The target was the sulfur relay protein DsrH from Colwellia.

Target sequence: MSMLHLVRTSAFQTSDFEQCLDVIQVNDTIVLLDDGCYNLSHDLWQQALSKIALPALYIVEAHAQARAITIDKEKINTLSLDALMTLICATEKSVTWQ

Starting minibinder sequence: NLLNAELDKLEEEIIEAAEEIAKEFKKLVKEGMKEIKEGSEEDREAFYEIALDIHQQITDPKSDFLELKKKLQ

Computed backbone of the complex, before any changes:
């Protein structure tokens, strides 16, 4: 059963994203939100790209824009808040990393 | 030890309850999304941010209940 991982914290500050990557499985999904958006520029993002297919990697656009984070579409896909809530409601299991 | 056994039982009950709460919460969010569909962009964004925050608290494995359990051990 696939898991939706909602990552709210930065690997520059905590070990939450590193722990997420340690348990993540190939069919899982990652959504970066809040301070988790900073993970896009962290060295650990290369591990996410190696473990999870690009179509399953997301960043909440509004949260990245609020933080002046430039989104490289070759590394991640954007989500609106509407699309994120739709995804959450369609997903049986999710975990928040914070 | 007896305390650890009781804390493990409570943890299992909290996890099961949290899963059921998340299921019911998603039903409420779906209904709320229908109601806010015709609202302003500002109202929809506020609804989504509040719903997201609640969902994150429900699905956080280090919720306040579980942190309290760690402190009692």
């Amino acid at each position: 059963m696939s898991m939706l991982h909602l990552v709210r914290t930065s690997a520059f500050q905590t070990s939450d994203f590193e722990q997420c990557l340690d348990v993540i499985q190939v069919n899982d999904t990652i959504v970066l939100l809040d301070d988790g958006c900073y993970n896009l520029s962290h060295d650990l993002w290369q591990q996410a790209l190696s473990k999870i297919a690009l179509p399953a990697l997301y960043i909440v656009e509004a949260h990245a824009q609020a933080r002046a984070i430039t989104i490289d579409k070759e590394k991640i896909n954007t989500l609106s808040l509407d699309a994120l809530m739709t995804l959450i409601c369609a997903t049986e299991k999710s975990v928040t990393w914070q | 030890n007896l305390l650890n056994a009781e804390l493990d039982k409570l943890e299992e009950e909290i996890i099961e309850a949290a899963e059921e709460i998340a299921k019911e919460f998603k039903k409420l969010v779906k209904e709320g999304m229908k109601e806010i569909k015709e609202g302003s962009e500002e109202d929809r964004e506020a609804f989504y941010e509040i719903a997201l925050d609640i969902h994150q608290q429900i699905t956080d494995p280090k919720s306040d209940f579980l942190e309290l359990k760690k402190k009692l051990q």

Every complex described here was modelled, and every binding outcome is a prediction drawn from those models, not a measurement.

## Round 1: A51D

The change A51D was predicted to weaken binding. Ala51, on the binder's second helix, had only grazed target Met85, and with aspartate there the binder could not be placed reliably. A carboxylate is costly to bury beside a nonpolar side chain, which may explain the result. The starting design remained the current lead.

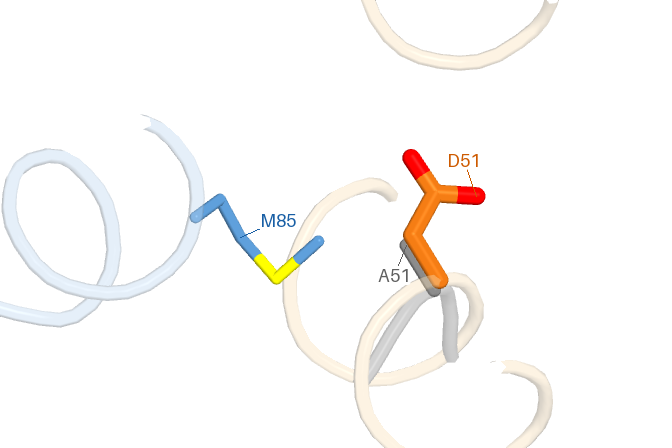
A51D beside target Met85, with the old side chain in gray, the new one in orange and the target in blue. The close-ups each come from a single predicted structure, whose polar contacts are dashed; the discussion ignores those that don't recur across predictions.

## Round 2: E45P

With E45P, computed binding went down, and the change was dropped. Binder Glu45 had made only glancing contact with target Leu81, yet the variant gave no trustworthy complex. The likely cause lay in the backbone: proline lacks the amide hydrogen needed for helical hydrogen bonding and could have distorted the second helix.

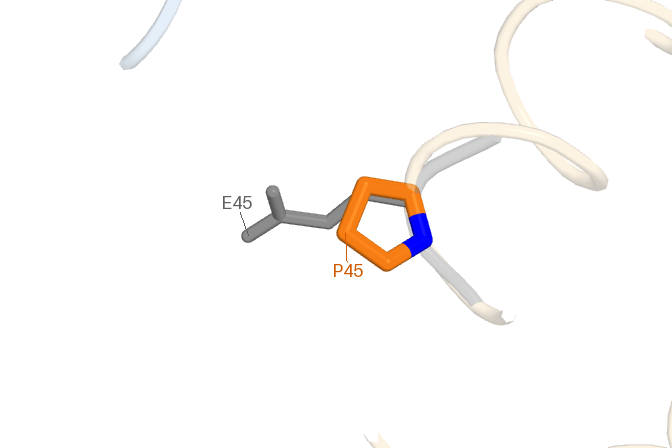
E45P, with no target residue near enough to be drawn.

## Round 3: Q56S

Q56S ranked better and became the current lead. Like the glutamine before it, binder Ser56 hydrogen-bonded to target Arg8 and lay against Arg8 and Thr96. Nearby, binder Asp53 gained a salt bridge to Arg8, although binder Leu52 lost contact with target Met85 and binder His55 lost its hydrogen bond to target Ser94. The shorter side chain may have left room for the charge pair to form.

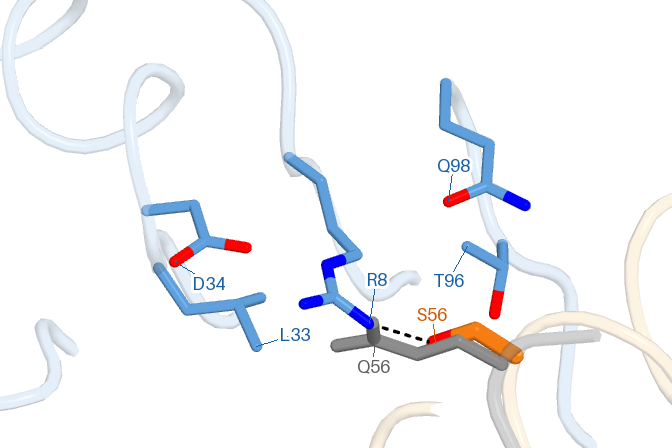
Q56S among target Arg8, Leu33, Asp34, Thr96 and Gln98.

## Round 4: K26R, T59Q and K62R

Together, K26R, T59Q and K62R were predicted to diminish binding sharply, and none was kept. On the binder's first helix, Arg26 still touched target Cys89 but lost the lysine's contact with target Ile88 and its hydrogen bond to the Thr91 backbone. Binder Gln59 retained the backbone pairing with target Thr96 but not the threonine's additional hydrogen bond. Binder Arg62 found no lasting partner, whereas lysine had bonded to target Asp16 and the Gln98 backbone. The blame could not be apportioned, but preserving charge or polarity had clearly not preserved contacts.

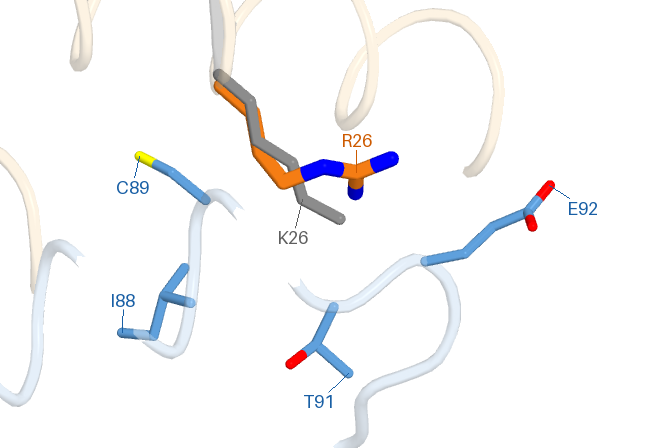
K26R near target Ile88, Cys89, Thr91 and Glu92.

## Round 5: Y48F and L52F

The pair Y48F and L52F was far inferior by the score and was discarded. Binder Phe48 still rested on target Leu81, Asp82 and Met85, but without a hydroxyl it lost the hydrogen bond to Asp82. Binder Phe52 kept the leucine's contacts with target Leu33 and Leu84 and also reached Arg8 and Ile88, while binder Met33 came away from target Met85. The missing bond, the added bulk or both could have been responsible.

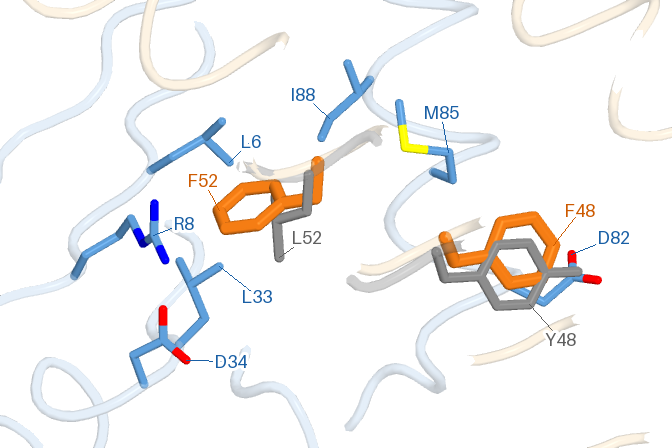
L52F and Y48F with target residues including Arg8, Leu33, Asp82, Met85 and Ile88.

## Round 6: M33L and Q57E

Combining M33L with Q57E lowered computed binding, so the current lead stood. Binder Met33 had lain against target Met85, whereas leucine only brushed target Asp82, and binder Lys26 lost its packing against target Ile88. Binder Glu57 turned a faint contact with target Gln98 into a hydrogen bond. The lost packing may have outweighed that gain, though neither change was tested alone.

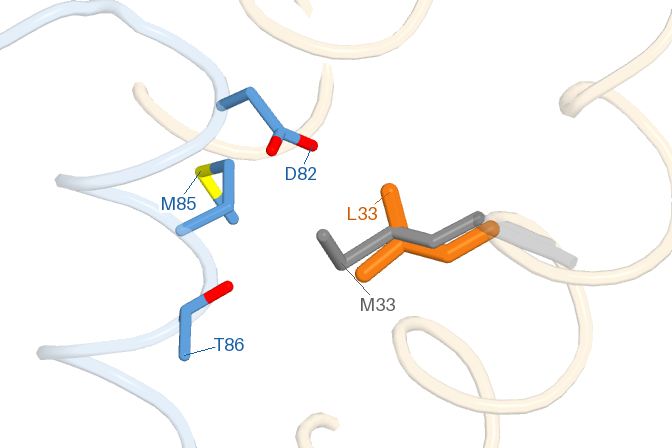
M33L beside target Asp82, Met85 and Thr86.

## Round 7: K30M and L52F

K30M with L52F ranked far worse and was set aside. Binder Met30 touched target Cys89 just as lysine had. Binder Phe52 kept target Leu84 but gave up Leu33, spreading instead across Leu81, Met85 and Ile88. Both variants carrying Phe52 had now fared badly, suggesting that the ring fitted this nonpolar patch less well than leucine, although each included another change.

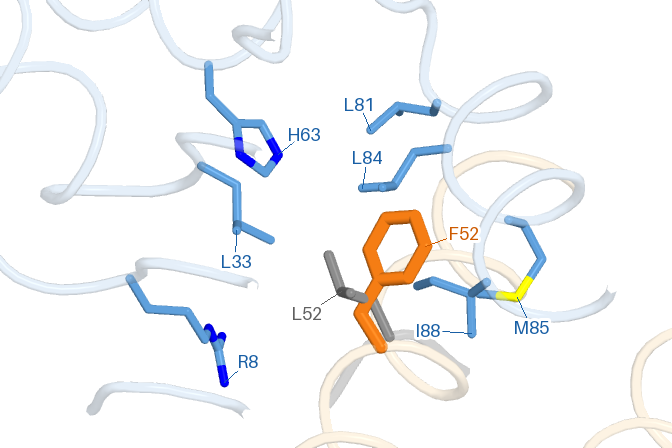
L52F among target residues including Leu33, Leu81, Leu84, Met85 and Ile88.

## Round 8: M33W and A51I

M33W and A51I were predicted to weaken binding greatly and were not retained. Binder Ile51 met target Met85 more fully than alanine had, but binder Trp33 lost that same partner and merely skimmed target Asp82. Packing also disappeared between binder Lys26 and target Ile88, and between binder Glu49 and target Leu81. Two larger side chains around one methionine may have crowded the site.

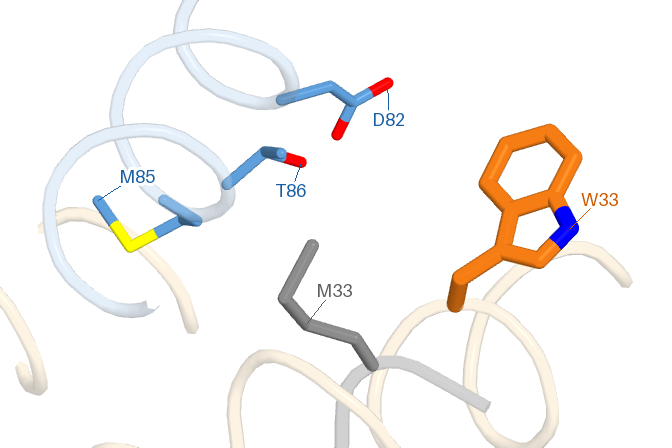
M33W beside target Asp82, Met85 and Thr86.

## Round 9: S56T

After S56T, computed binding fell steeply, and serine stayed. Binder Thr56 kept the hydrogen bond to target Arg8 and the contacts with Arg8 and Thr96. Binder Ala51 even gained packing against target Met85, and binder His55 regained its bond to target Ser94. These contacts did not explain the drop. One possibility is that threonine, which branches next to the backbone, sat poorly in the helix.

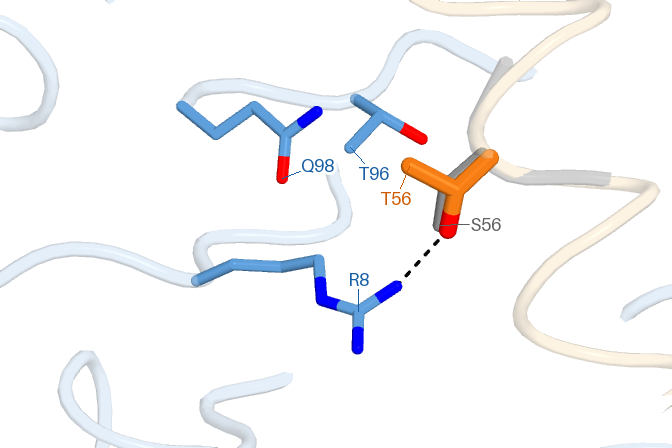
S56T near target Arg8, Thr96 and Gln98.

## Round 10: R44M and D60K

R44M and D60K were predicted to boost binding, and both entered the current lead. Binder position 44 had no persistent target contact with either side chain. Binder Lys60 still lay against target Gln98, without the aspartate's hydrogen bond. Further along, binder Ser63 gained a hydrogen bond to the target's Thr96 backbone and contact with Trp97, while binder Lys62 traded its salt bridge to target Asp16 for packing against Val95. Proximity made D60K the likelier cause, but it was not isolated.

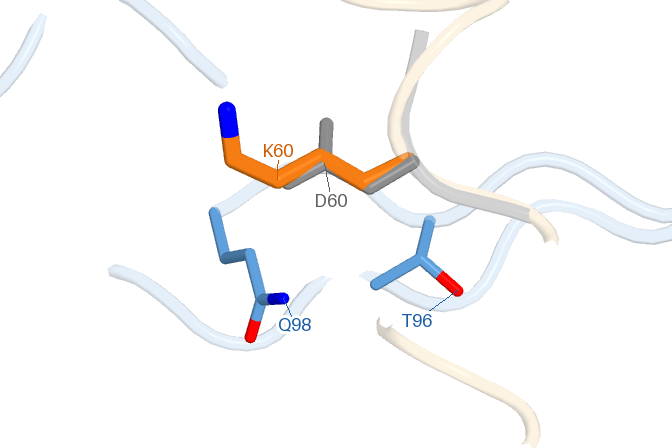
D60K beside target Thr96 and Gln98.

## Round 11: K62V

K62V was far superior by the score and was carried forward. Binder Val62 sat against target Val95, as lysine had, and binder Ile15 now reached target Met3 and Lys93. A compact, uncharged side chain probably suited this nonpolar spot and let the first helix settle closer. One possible cost was that binder Glu19 now approached the likewise negative target Glu92.

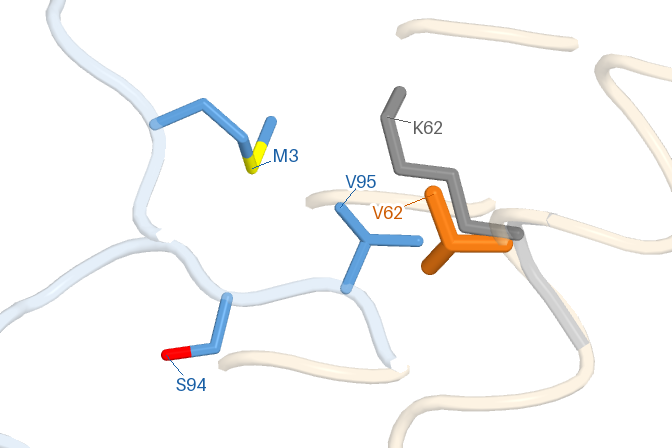
K62V near target Met3, Ser94 and Val95.

## Round 12: E45A

E45A left computed binding essentially unchanged, and the current lead was kept. Neither glutamate nor alanine at this binder position held on to the target. That supported the idea that proline had hurt in round 2 by disturbing the helix, since the glutamate itself appeared dispensable.

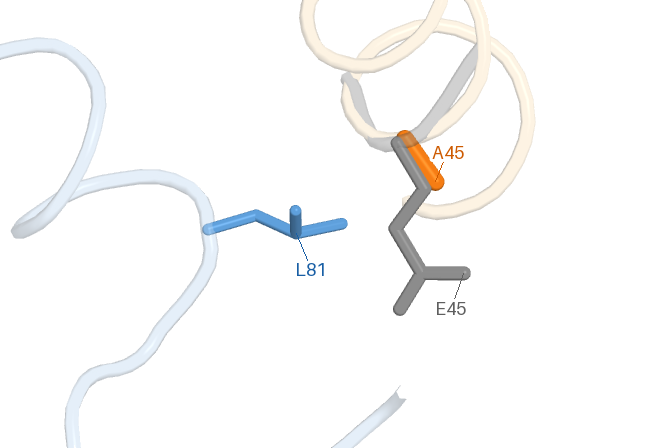
E45A near target Leu81.

## Round 13: V62S

V62S ranked far worse, so valine remained. Binder Ser62 lost the contact with target Val95, and binder Ile15 parted from target Met3 and Lys93. Relief of the like-charge pairing at binder Glu19 and a renewed bond from binder His55 to target Ser94 did not compensate. Serine was presumably too small and polar to anchor this region.

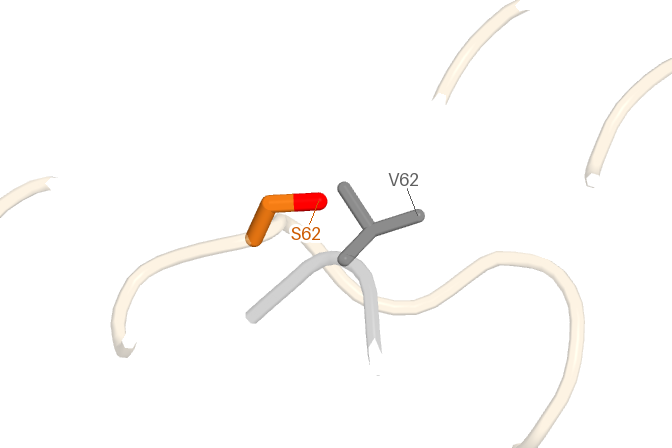
V62S, with the old binder overlaid on the new pose and no target residue near enough to be drawn.

## Round 14: E45A and E67K

With E45A and E67K, the design ranked about level with the current lead and did not replace it. Binder Ala45 again had no stable partner. Binder Glu67 had sat near the negative target Asp16, and lysine turned this into a salt bridge while keeping contact with target Gln19 and adding Trp97. The contacts did not explain the lack of gain, although exposed salt bridges often contribute little because water competes for both charges.

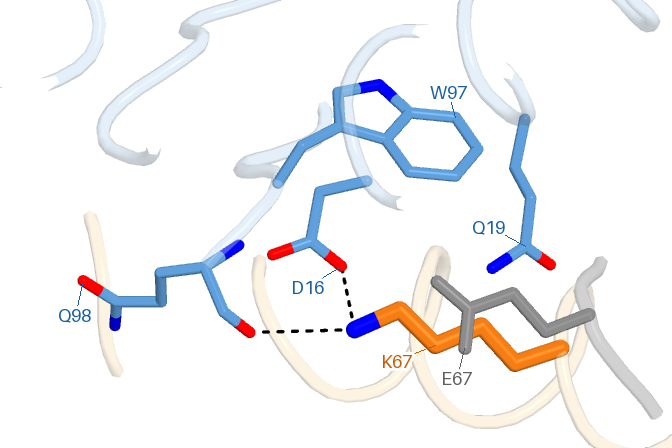
E67K among target Asp16, Gln19, Trp97 and Gln98.

## Round 15: E19A, M44R and E45A

E19A, M44R and E45A together were predicted to strengthen binding and became the current lead. Binder Ala19 only lightly touched target Glu92 and Lys93, where glutamate had packed, but it removed the negative charge beside Glu92. The restored binder Arg44 made no lasting contact, binder Ala45 grazed target Leu81, and binder Val29 gained contact with target Met85. Since E45A alone had been neutral, relief of repulsion was the most plausible explanation, though an unproven one.

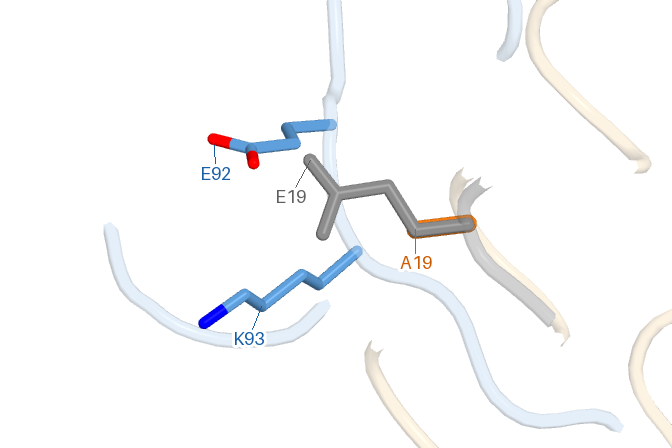
E19A beside target Glu92 and Lys93.

## Round 16: M33W, A51I and Q57L

The combination of M33W, A51I and Q57L was inferior by the score and was not adopted. This time binder Trp33 and Ile51 both pressed against target Met85, while binder Leu57 lost the glutamine's slight contact with target Gln98. Binder Val29, Glu49 and Leu52 lost packing against target Met85, Leu81 and Arg8, respectively. Gains, including a salt bridge from binder Glu16 to target Lys93, were not enough. As in round 8, crowding around Met85 was a possible cause.

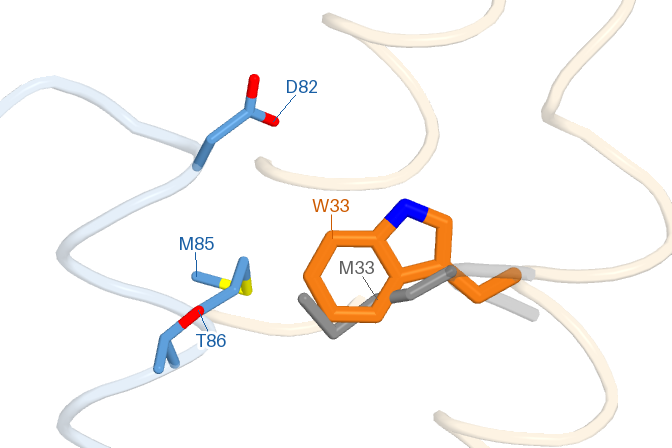
M33W with target Asp82, Met85 and Thr86.

## What the predictions favored

The best design came from round 15 and ranked far better than the start, carrying E19A, E45A, Q56S, D60K and K62V.

Final sequence: NLLNAELDKLEEEIIEAAAEIAKEFKKLVKEGMKEIKEGSEEDRAAFYEIALDIHSQITKPVSDFLELKKKLQ

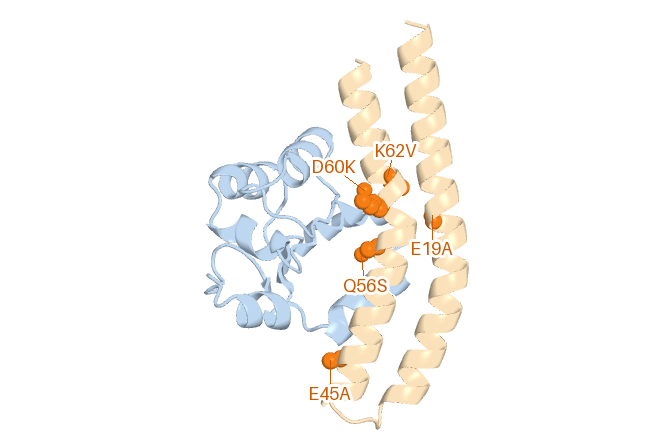
The final complex, with the target in pale blue, the binder in pale orange and side chains that differ from the start as orange spheres.

The predictions favored close packing against the target's helical surface from Leu81 to Cys89. Binder Tyr48, Ala51, Leu52 and His55 supplied it from the second helix, and Lys26, Val29 and Lys30 from the first. Tyr48 added a hydrogen bond to target Asp82, and Lys26 bonded to the target backbone.

Around target Arg8, the preferred arrangement was a small, unbranched serine at binder position 56 with an acidic partner at 53. Along the target strand from Lys93 to Trp97, binder Thr59 and Ser63 provided hydrogen bonds, and Ile15, Val62 and Leu66 provided nonpolar contact, with Lys60 meeting the adjoining target Gln98. A compact hydrophobic residue at binder position 62 gave the clearest predicted gain, and a neutral residue at 19 appeared preferable opposite target Glu92.

On the binder, the predictions argued against proline at 45, aspartate at 51, threonine at 56 and serine at 62. Less certainly, because the changes came in groups, they disfavored phenylalanine at 48 or 52, extra bulk at 51, and the replacements tried for Lys26, Met33 and Thr59. Overall, they favored side chains that preserved their neighbors' packing over larger ones that simply touched more of DsrH.